# Shaping a nanobody against a cyanobacterial DUF4327 protein

The target was a DUF4327 domain-containing protein from Cyanophyceae, the cyanobacteria.

Target sequence: MSTGTLSTSQPTRYTIEVIREEARQLVEKGIISRKQPIYTLCQYIPAREWVCVECELEQCDYLLRDRIGDLLSHESWEND

Starting nanobody (VHH): QWQLVESGGGLVQAGGSLRLSCTASGFTLRGYLVGWYRQTAGNEREWVAFIFTRGTLAYADSVKGRFTISRDNAKNTVYLQMNSLKPEDTAVYYCAASSLSRPELSWGQGTPVTVSS

Predicted starting complex, target first:
């Protein structure tokens, strides 16, 4: 077994891409729905991270009361 | 130093109301993300309601329409008004606060709420 667990500096915590992936996984598992507001993620993202998450969402023009579906409907994987 | 103190918990019959208070000392809640979690025995803490740093109010689906969160900056206090209480609301309620300058989450000691049928 490799000891190659690399300790990297936190490359991403909750960028918009990470937030979308968290939301996508929860929707696919049926835990949340696309009709719920984005702030529903408070149950699943640690509270200490939410101040940064709030800022990231705002920078990407999302409101906390927008639907999770809005967060997921315009995602881009790498580029257009 | 930095403290959050919850109060207002107790025993109440189903359909009743309680108001929880969370008062901060050693720092000012203005501009903080602040809110409430609750925990039943053997389970992880469940999010209840937040006031976000810019003032948006947010509620878990299980309490929406029954609970109201508010903040009184002059008293450095956040309130959770709990109406139409159900036995499922029985838990220890915790106040929590965080900010960009202090992202480390601060927690109170908890205030127990018991809703009997």
């Amino acid at each position: 077994m490799s000891t190659g667990t690399l300790s990297t500096s936190q490359p991403t915590r909750y960028t918009i891409e990470v937030i979308r992936e968290e939301a996508r996984q929860l929707v696919e598992k049926g835990i949340i729905s696309r009709k719920q507001p984005i702030y529903t993620l408070c149950q699943y993202i640690p509270a200490r991270e939410w101040v940064c998450v709030e800022c990231e969402l705002e920078q990407c023009d999302y409101l906390l009361r927008d639907r999770i579906g809005d967060l997921l409907s315009h995602e881009s994987w790498e580029n257009d | 130093q930095w403290q959050l103190v919850e109060s207002g918990g107790g025993l109440v019959q189903a359909g009743g109301s309680l108001r929880l208070s969370c008062t901060a000392s050693g720092f000012t809640l203005r501009g903080y993300l602040v809110g409430w979690y609750r925990q039943t025995a053997g389970n992880e803490r469940e999010w209840v309601a937040f006031i976000f740093t810019r003032g948006t109010l947010a509620y878990a689906d299980s309490v929406k329409g029954r609970f109201t969160i508010s903040r009184d900056n002059a008293k450095n206090t956040v309130y959770l008004q709990m109406n139409s209480l159900k036995p499922e609301d029985t838990a220890v309620y915790y106040c929590a606060a965080s900010s960009l300058s202090r992202p480390e989450l601060s927690w109170g000691q908890g205030t127990p709420v018991t809703v009997s049928s």

The site was mostly helical, spanning target Tyr39 to Glu58, with Gln36, Pro37, Leu64 and Arg65 in flanking loops. Numbering runs sequentially along each chain and follows no antibody scheme.

All structures and outcomes were computed, not measured. Each mutant was made from, and compared with, the best design so far, called the incumbent. The first incumbent was the starting nanobody, which the model could not place confidently on the target.

## 1. Leucine in place of Thr53

Leucine in place of Thr53, in the binder's CDR2 loop, was predicted to be harmful. A small hydroxyl-bearing side chain became larger and hydrophobic, but neither design had a reliable pose to explain the result.

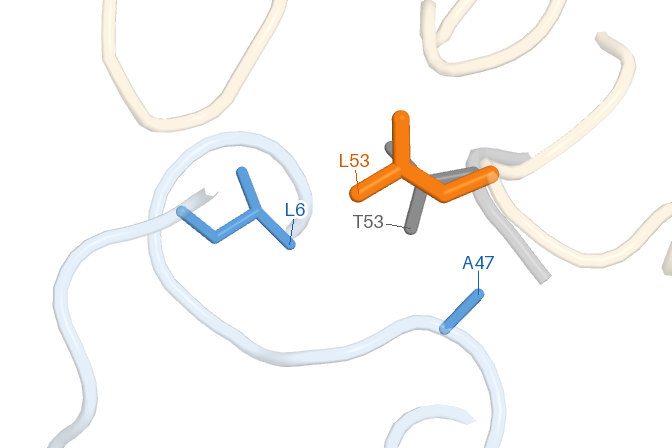
Leucine (orange) in place of Thr53 (gray), with target Leu6 and Ala47 (blue) and the old binder laid onto the new pose. Each close-up shows one of several predicted models, with close polar atoms joined by dashes; a bond that most other predictions lack is treated as absent in the text.

## 2. Arginine in place of Phe52

With arginine in place of Phe52 in CDR2, the nanobody was less likely to bind, by the model. An aromatic ring gave way to a flexible, charged chain, but both placements were too uncertain to interpret.

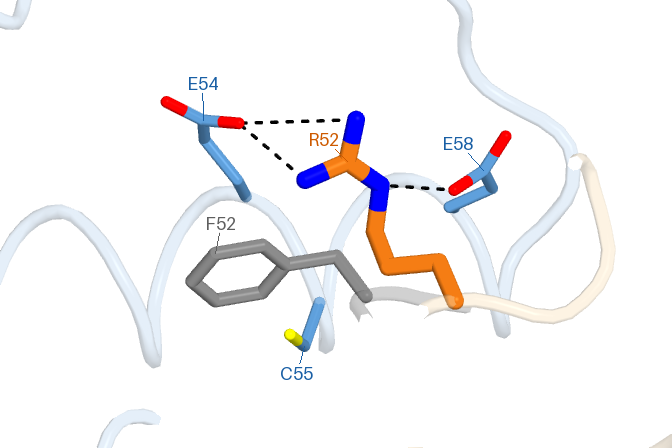
Arginine in place of Phe52, overlaid in the new pose with target Glu54, Cys55 and Glu58.

## 3. Glycine in place of Ala58

Glycine in place of Ala58 in CDR2 was predicted to be helpful, and this mutant became the incumbent. A confident pose emerged, with Gly58 just grazing target Tyr39. Removing the methyl group may have made room for the target or freed the backbone to adjust.

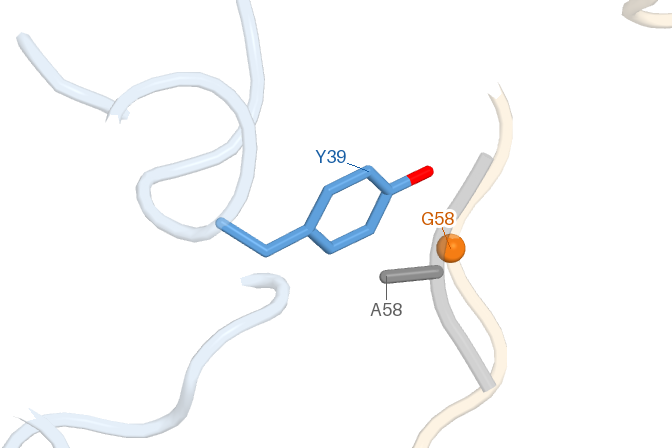
Glycine in place of Ala58, with target Tyr39.

## 4. Asparagine in place of Arg102

Asparagine in place of Arg102 in CDR3 made binding more likely, by the model, and was kept. The mutation removed a positive charge, but neither residue touched the target consistently, so contacts did not explain the gain.

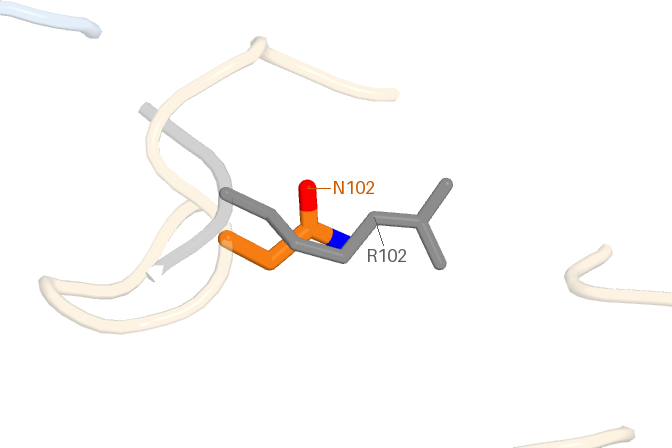
Asparagine in place of Arg102, overlaid in the new pose, with no target residue close enough to draw.

## 5. Methionine in place of Gly58

Methionine in place of Gly58 in CDR2 was predicted to be very harmful. Glycine had brushed target Tyr39, whereas the mutant could not be placed reliably. Since alanine had also fared worse than glycine, this position probably had little room for a side chain.

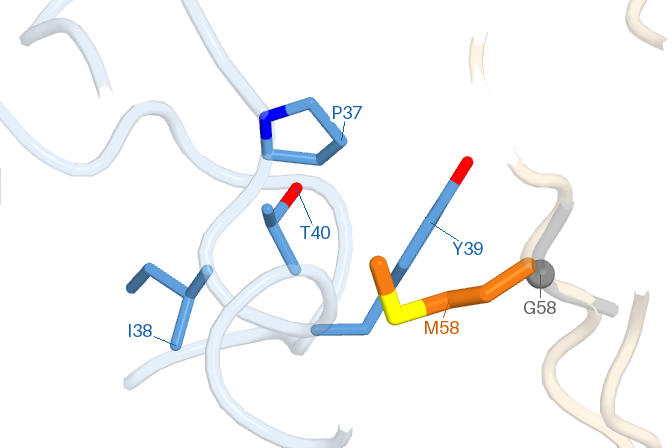
Methionine in place of Gly58, laid onto the earlier pose with target Pro37, Ile38, Tyr39 and Thr40.

## 6. Threonine in place of Ser99

Threonine in place of Ser99 in CDR3 left the nanobody far less likely to bind, by the model. Serine had lightly touched target Val51, and with threonine the pose became uncertain. Threonine keeps the hydroxyl but branches next to the backbone, which may have suited this loop poorly.

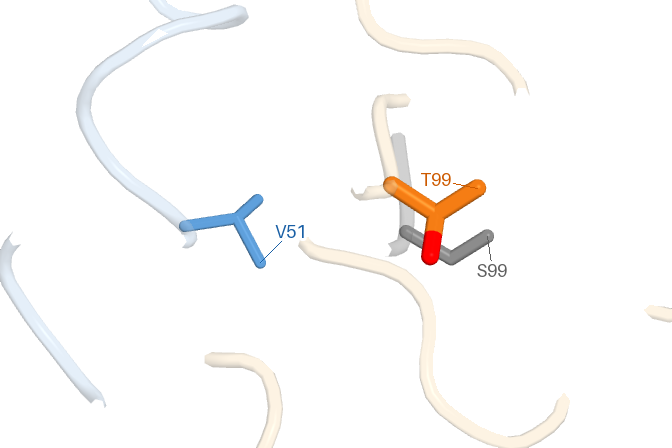
Threonine in place of Ser99, with target Val51.

## 7. Arginine in place of Leu100

Arginine in place of Leu100 in CDR3 was predicted to be harmful. Leucine had rested against target Val51, Cys52 and Cys55. Arginine retained Val51 and Cys55 but lost Cys52, and binder Phe50 lost its contact with target Cys42. The nonpolar patch seemed to prefer leucine to a charged side chain.

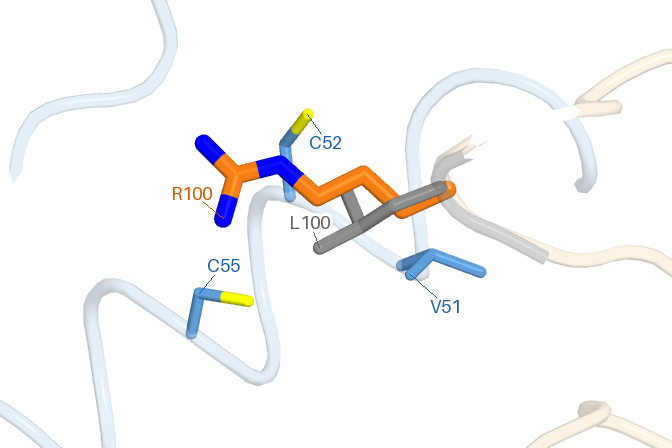
Arginine in place of Leu100, with target Val51, Cys52 and Cys55.

## 8. Tryptophan in place of Phe52

With tryptophan in place of Phe52 in CDR2, modelled binding became much less likely. Phenylalanine had nestled among target Tyr39, Cys42, Trp50, Glu54 and Leu64, while the mutant had no dependable placement. The larger double ring probably fitted this mostly hydrophobic pocket badly.

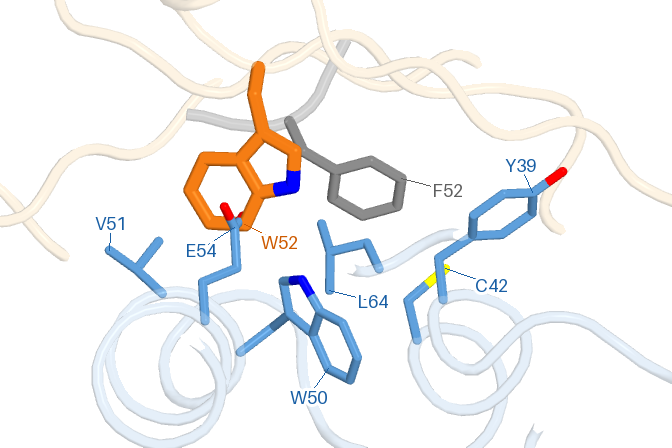
Tryptophan in place of Phe52, laid onto the earlier pose with target Tyr39, Cys42, Trp50, Glu54 and Leu64.

## 9. Alanine in place of Ser98, aspartate in place of Glu104

Alanine in place of Ser98 and aspartate in place of Glu104, both in CDR3, were together predicted to be helpful and were carried forward. Ser98 had skimmed target Ala47, Arg48 and Val51, whereas Ala98 made no lasting contact. Glu104 had lacked a steady partner, but Asp104 formed a salt bridge with target Arg48. The shorter acid may have positioned its charge better, although neither mutation was tested alone.

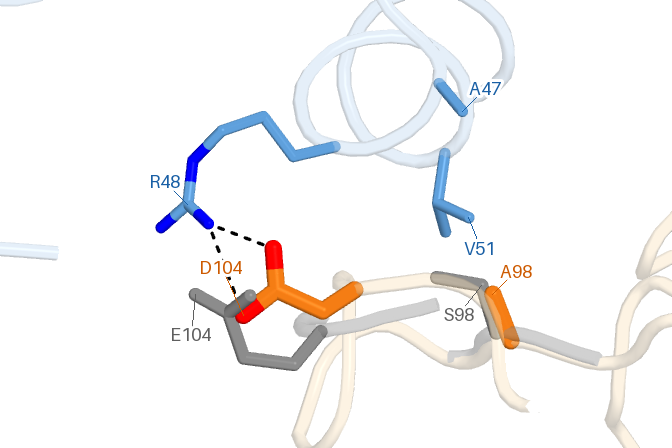
Alanine in place of Ser98 and aspartate in place of Glu104, with target Ala47, Arg48 and Val51.

## 10. Tryptophan in place of Phe52

Tryptophan in place of Phe52, now on the new incumbent, was predicted to be very harmful. Phenylalanine had still occupied the pocket around target Tyr39 and Trp50, and confidence in the pose vanished again. The CDR3 mutations had apparently made a larger ring no easier to accommodate.

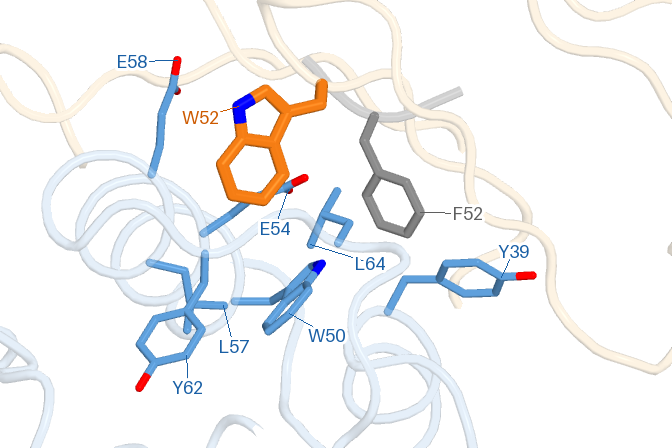
Tryptophan in place of Phe52, with target residues including Tyr39, Trp50, Glu54 and Leu64.

## 11. Isoleucine in place of Leu33, glutamate in place of Phe52

Isoleucine in place of Leu33 in CDR1, with glutamate in place of Phe52 in CDR2, made binding far less likely, by the model. Leu33 had lain against target Trp50 and Val51, and Phe52 had filled its pocket, but the mutant lacked a trustworthy pose. Burying an acid beside target Glu54 was a plausible cause, though the two mutations could not be separated.

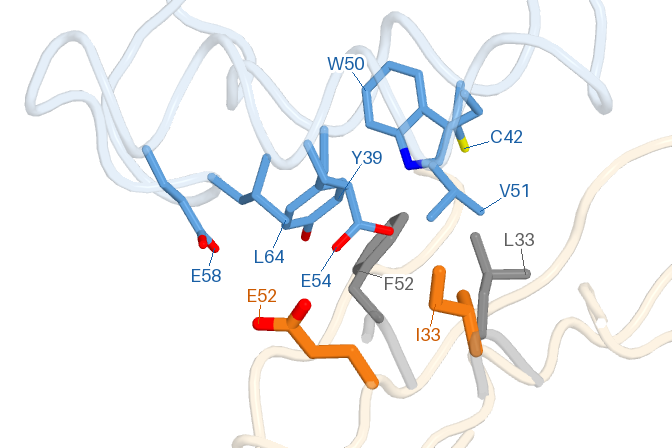
Isoleucine in place of Leu33 and glutamate in place of Phe52, laid onto the earlier pose with target residues including Trp50, Val51 and Glu54.

## 12. Valine in place of Tyr32

Valine in place of Tyr32 in CDR1 was predicted to be very helpful, giving a new incumbent. Neither residue held a steady contact with the target, and a backbone hydrogen bond between binder Leu57 and target Arg65 was lost. The contacts therefore left this large gain unexplained.

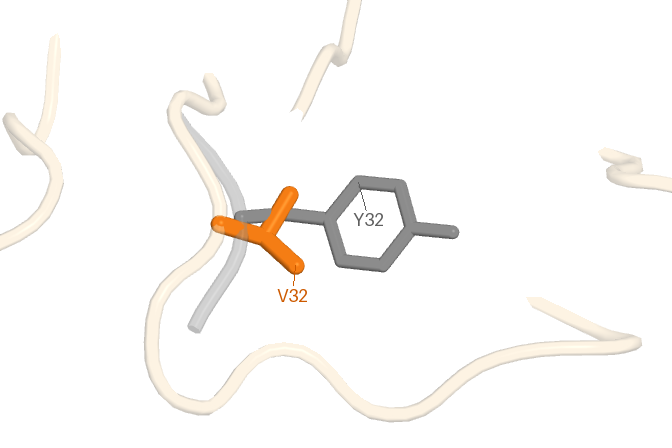
Valine in place of Tyr32, with no target residue close enough to draw.

## 13. Threonine in place of Ser99, glutamate in place of Asp104

Threonine in place of Ser99 and glutamate in place of Asp104, both in CDR3, were jointly predicted to be harmful. Threonine grazed target Val51 as serine had. Asp104 only brushed target Arg48 in this incumbent, and glutamate packed against it, so lost contact was no explanation. Threonine's earlier result made it a suspect, without clearing glutamate.

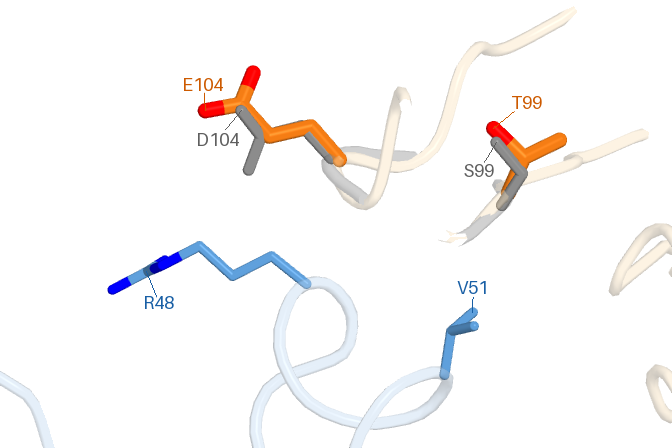
Threonine in place of Ser99 and glutamate in place of Asp104, with target Arg48 and Val51.

## 14. Arginine in place of Phe52

Arginine in place of Phe52 made this incumbent much less likely to bind, by the model. The ring had sat against target Tyr39, Cys42, Trp50, Glu54 and Leu64, and no reliable pose survived its replacement. Although arginine can pair with glutamate, the pocket appeared to favor a compact nonpolar ring.

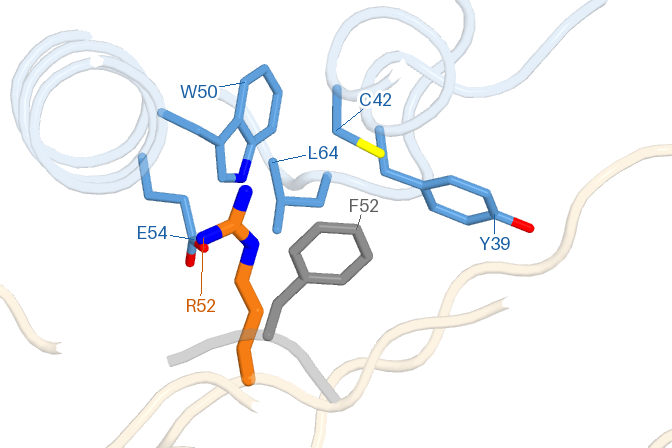
Arginine in place of Phe52, laid onto the earlier pose with target Tyr39, Cys42, Trp50, Glu54 and Leu64.

## 15. Lysine in place of Arg54

Lysine in place of Arg54 in CDR2 was predicted to be harmless, but brought no clear gain, so the incumbent stayed. Arginine had both packed against target Glu58 and formed a salt bridge with it. Lysine kept only the bridge, suggesting that charge mattered more than shape here.

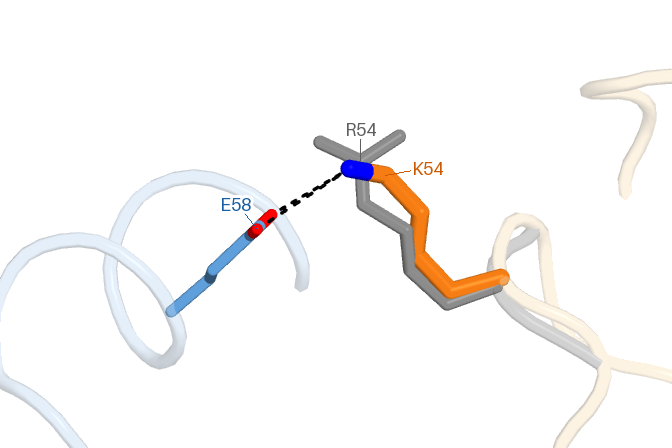
Lysine in place of Arg54, with target Glu58.

## 16. Phenylalanine in place of Arg54, arginine in place of Thr56

Phenylalanine in place of Arg54 and arginine in place of Thr56, both in CDR2, were predicted to be very harmful. Arg54 had paired with target Glu58, and Thr56 had leaned on target Leu64 and Arg65. The mutant could not be positioned confidently. Losing the salt bridge, adding a bulky positive group near target Arg65, or both could have been responsible.

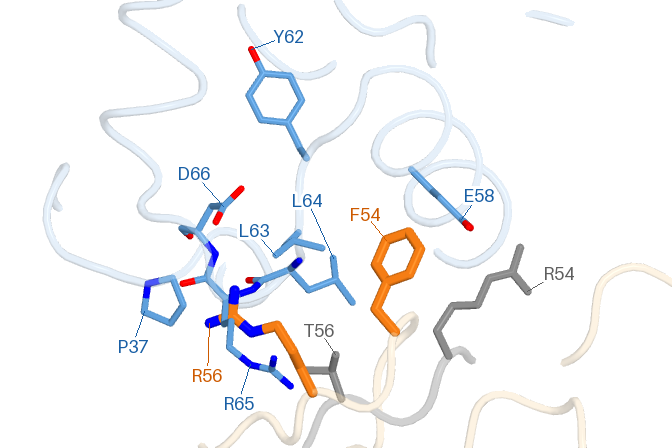
Phenylalanine in place of Arg54 and arginine in place of Thr56, laid onto the earlier pose with target residues including Glu58, Leu64 and Arg65.

## The final design and what the target wanted

The best design was mutant 12, which carried Val32, Gly58, Ala98, Asn102 and Asp104. By the model, it had a confident interface and was far more likely to bind than the starting nanobody.

Final sequence: QWQLVESGGGLVQAGGSLRLSCTASGFTLRGVLVGWYRQTAGNEREWVAFIFTRGTLGYADSVKGRFTISRDNAKNTVYLQMNSLKPEDTAVYYCAAASLSNPDLSWGQGTPVTVSS

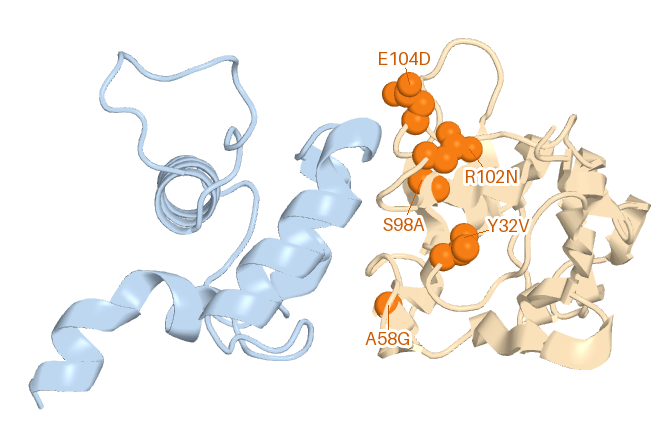
The final complex, with the target pale blue, the binder pale orange and side chains that differ from the start as orange spheres.

The predictions favored an interface centered on the binder's CDR2. Phe52 filled the pocket formed by target Tyr39, Cys42, Trp50, Glu54 and Leu64. Beside it, Thr53 hydrogen-bonded to target Glu54, arginine or lysine at binder position 54 paired with target Glu58, and Thr56 lay against target Leu64 and Arg65.

Nonpolar side chains extended this core. Binder Leu33 and Leu100 covered the patch around target Val51, while binder Pro103 and Leu105 met target Arg48 and Ala47, respectively. From the framework, Trp47 and Phe50 packed at target Cys42, and Asp61 added a hydrogen bond to target Gln36. These last five binder positions were never varied.

The predictions also favored glycine at binder position 58, serine at 99 and valine at 32, despite their having little or no target contact. They argued against enlarging or charging Phe52, adding a side chain at 58, branching at 99, putting arginine at 100, or combining phenylalanine at 54 with arginine at 56.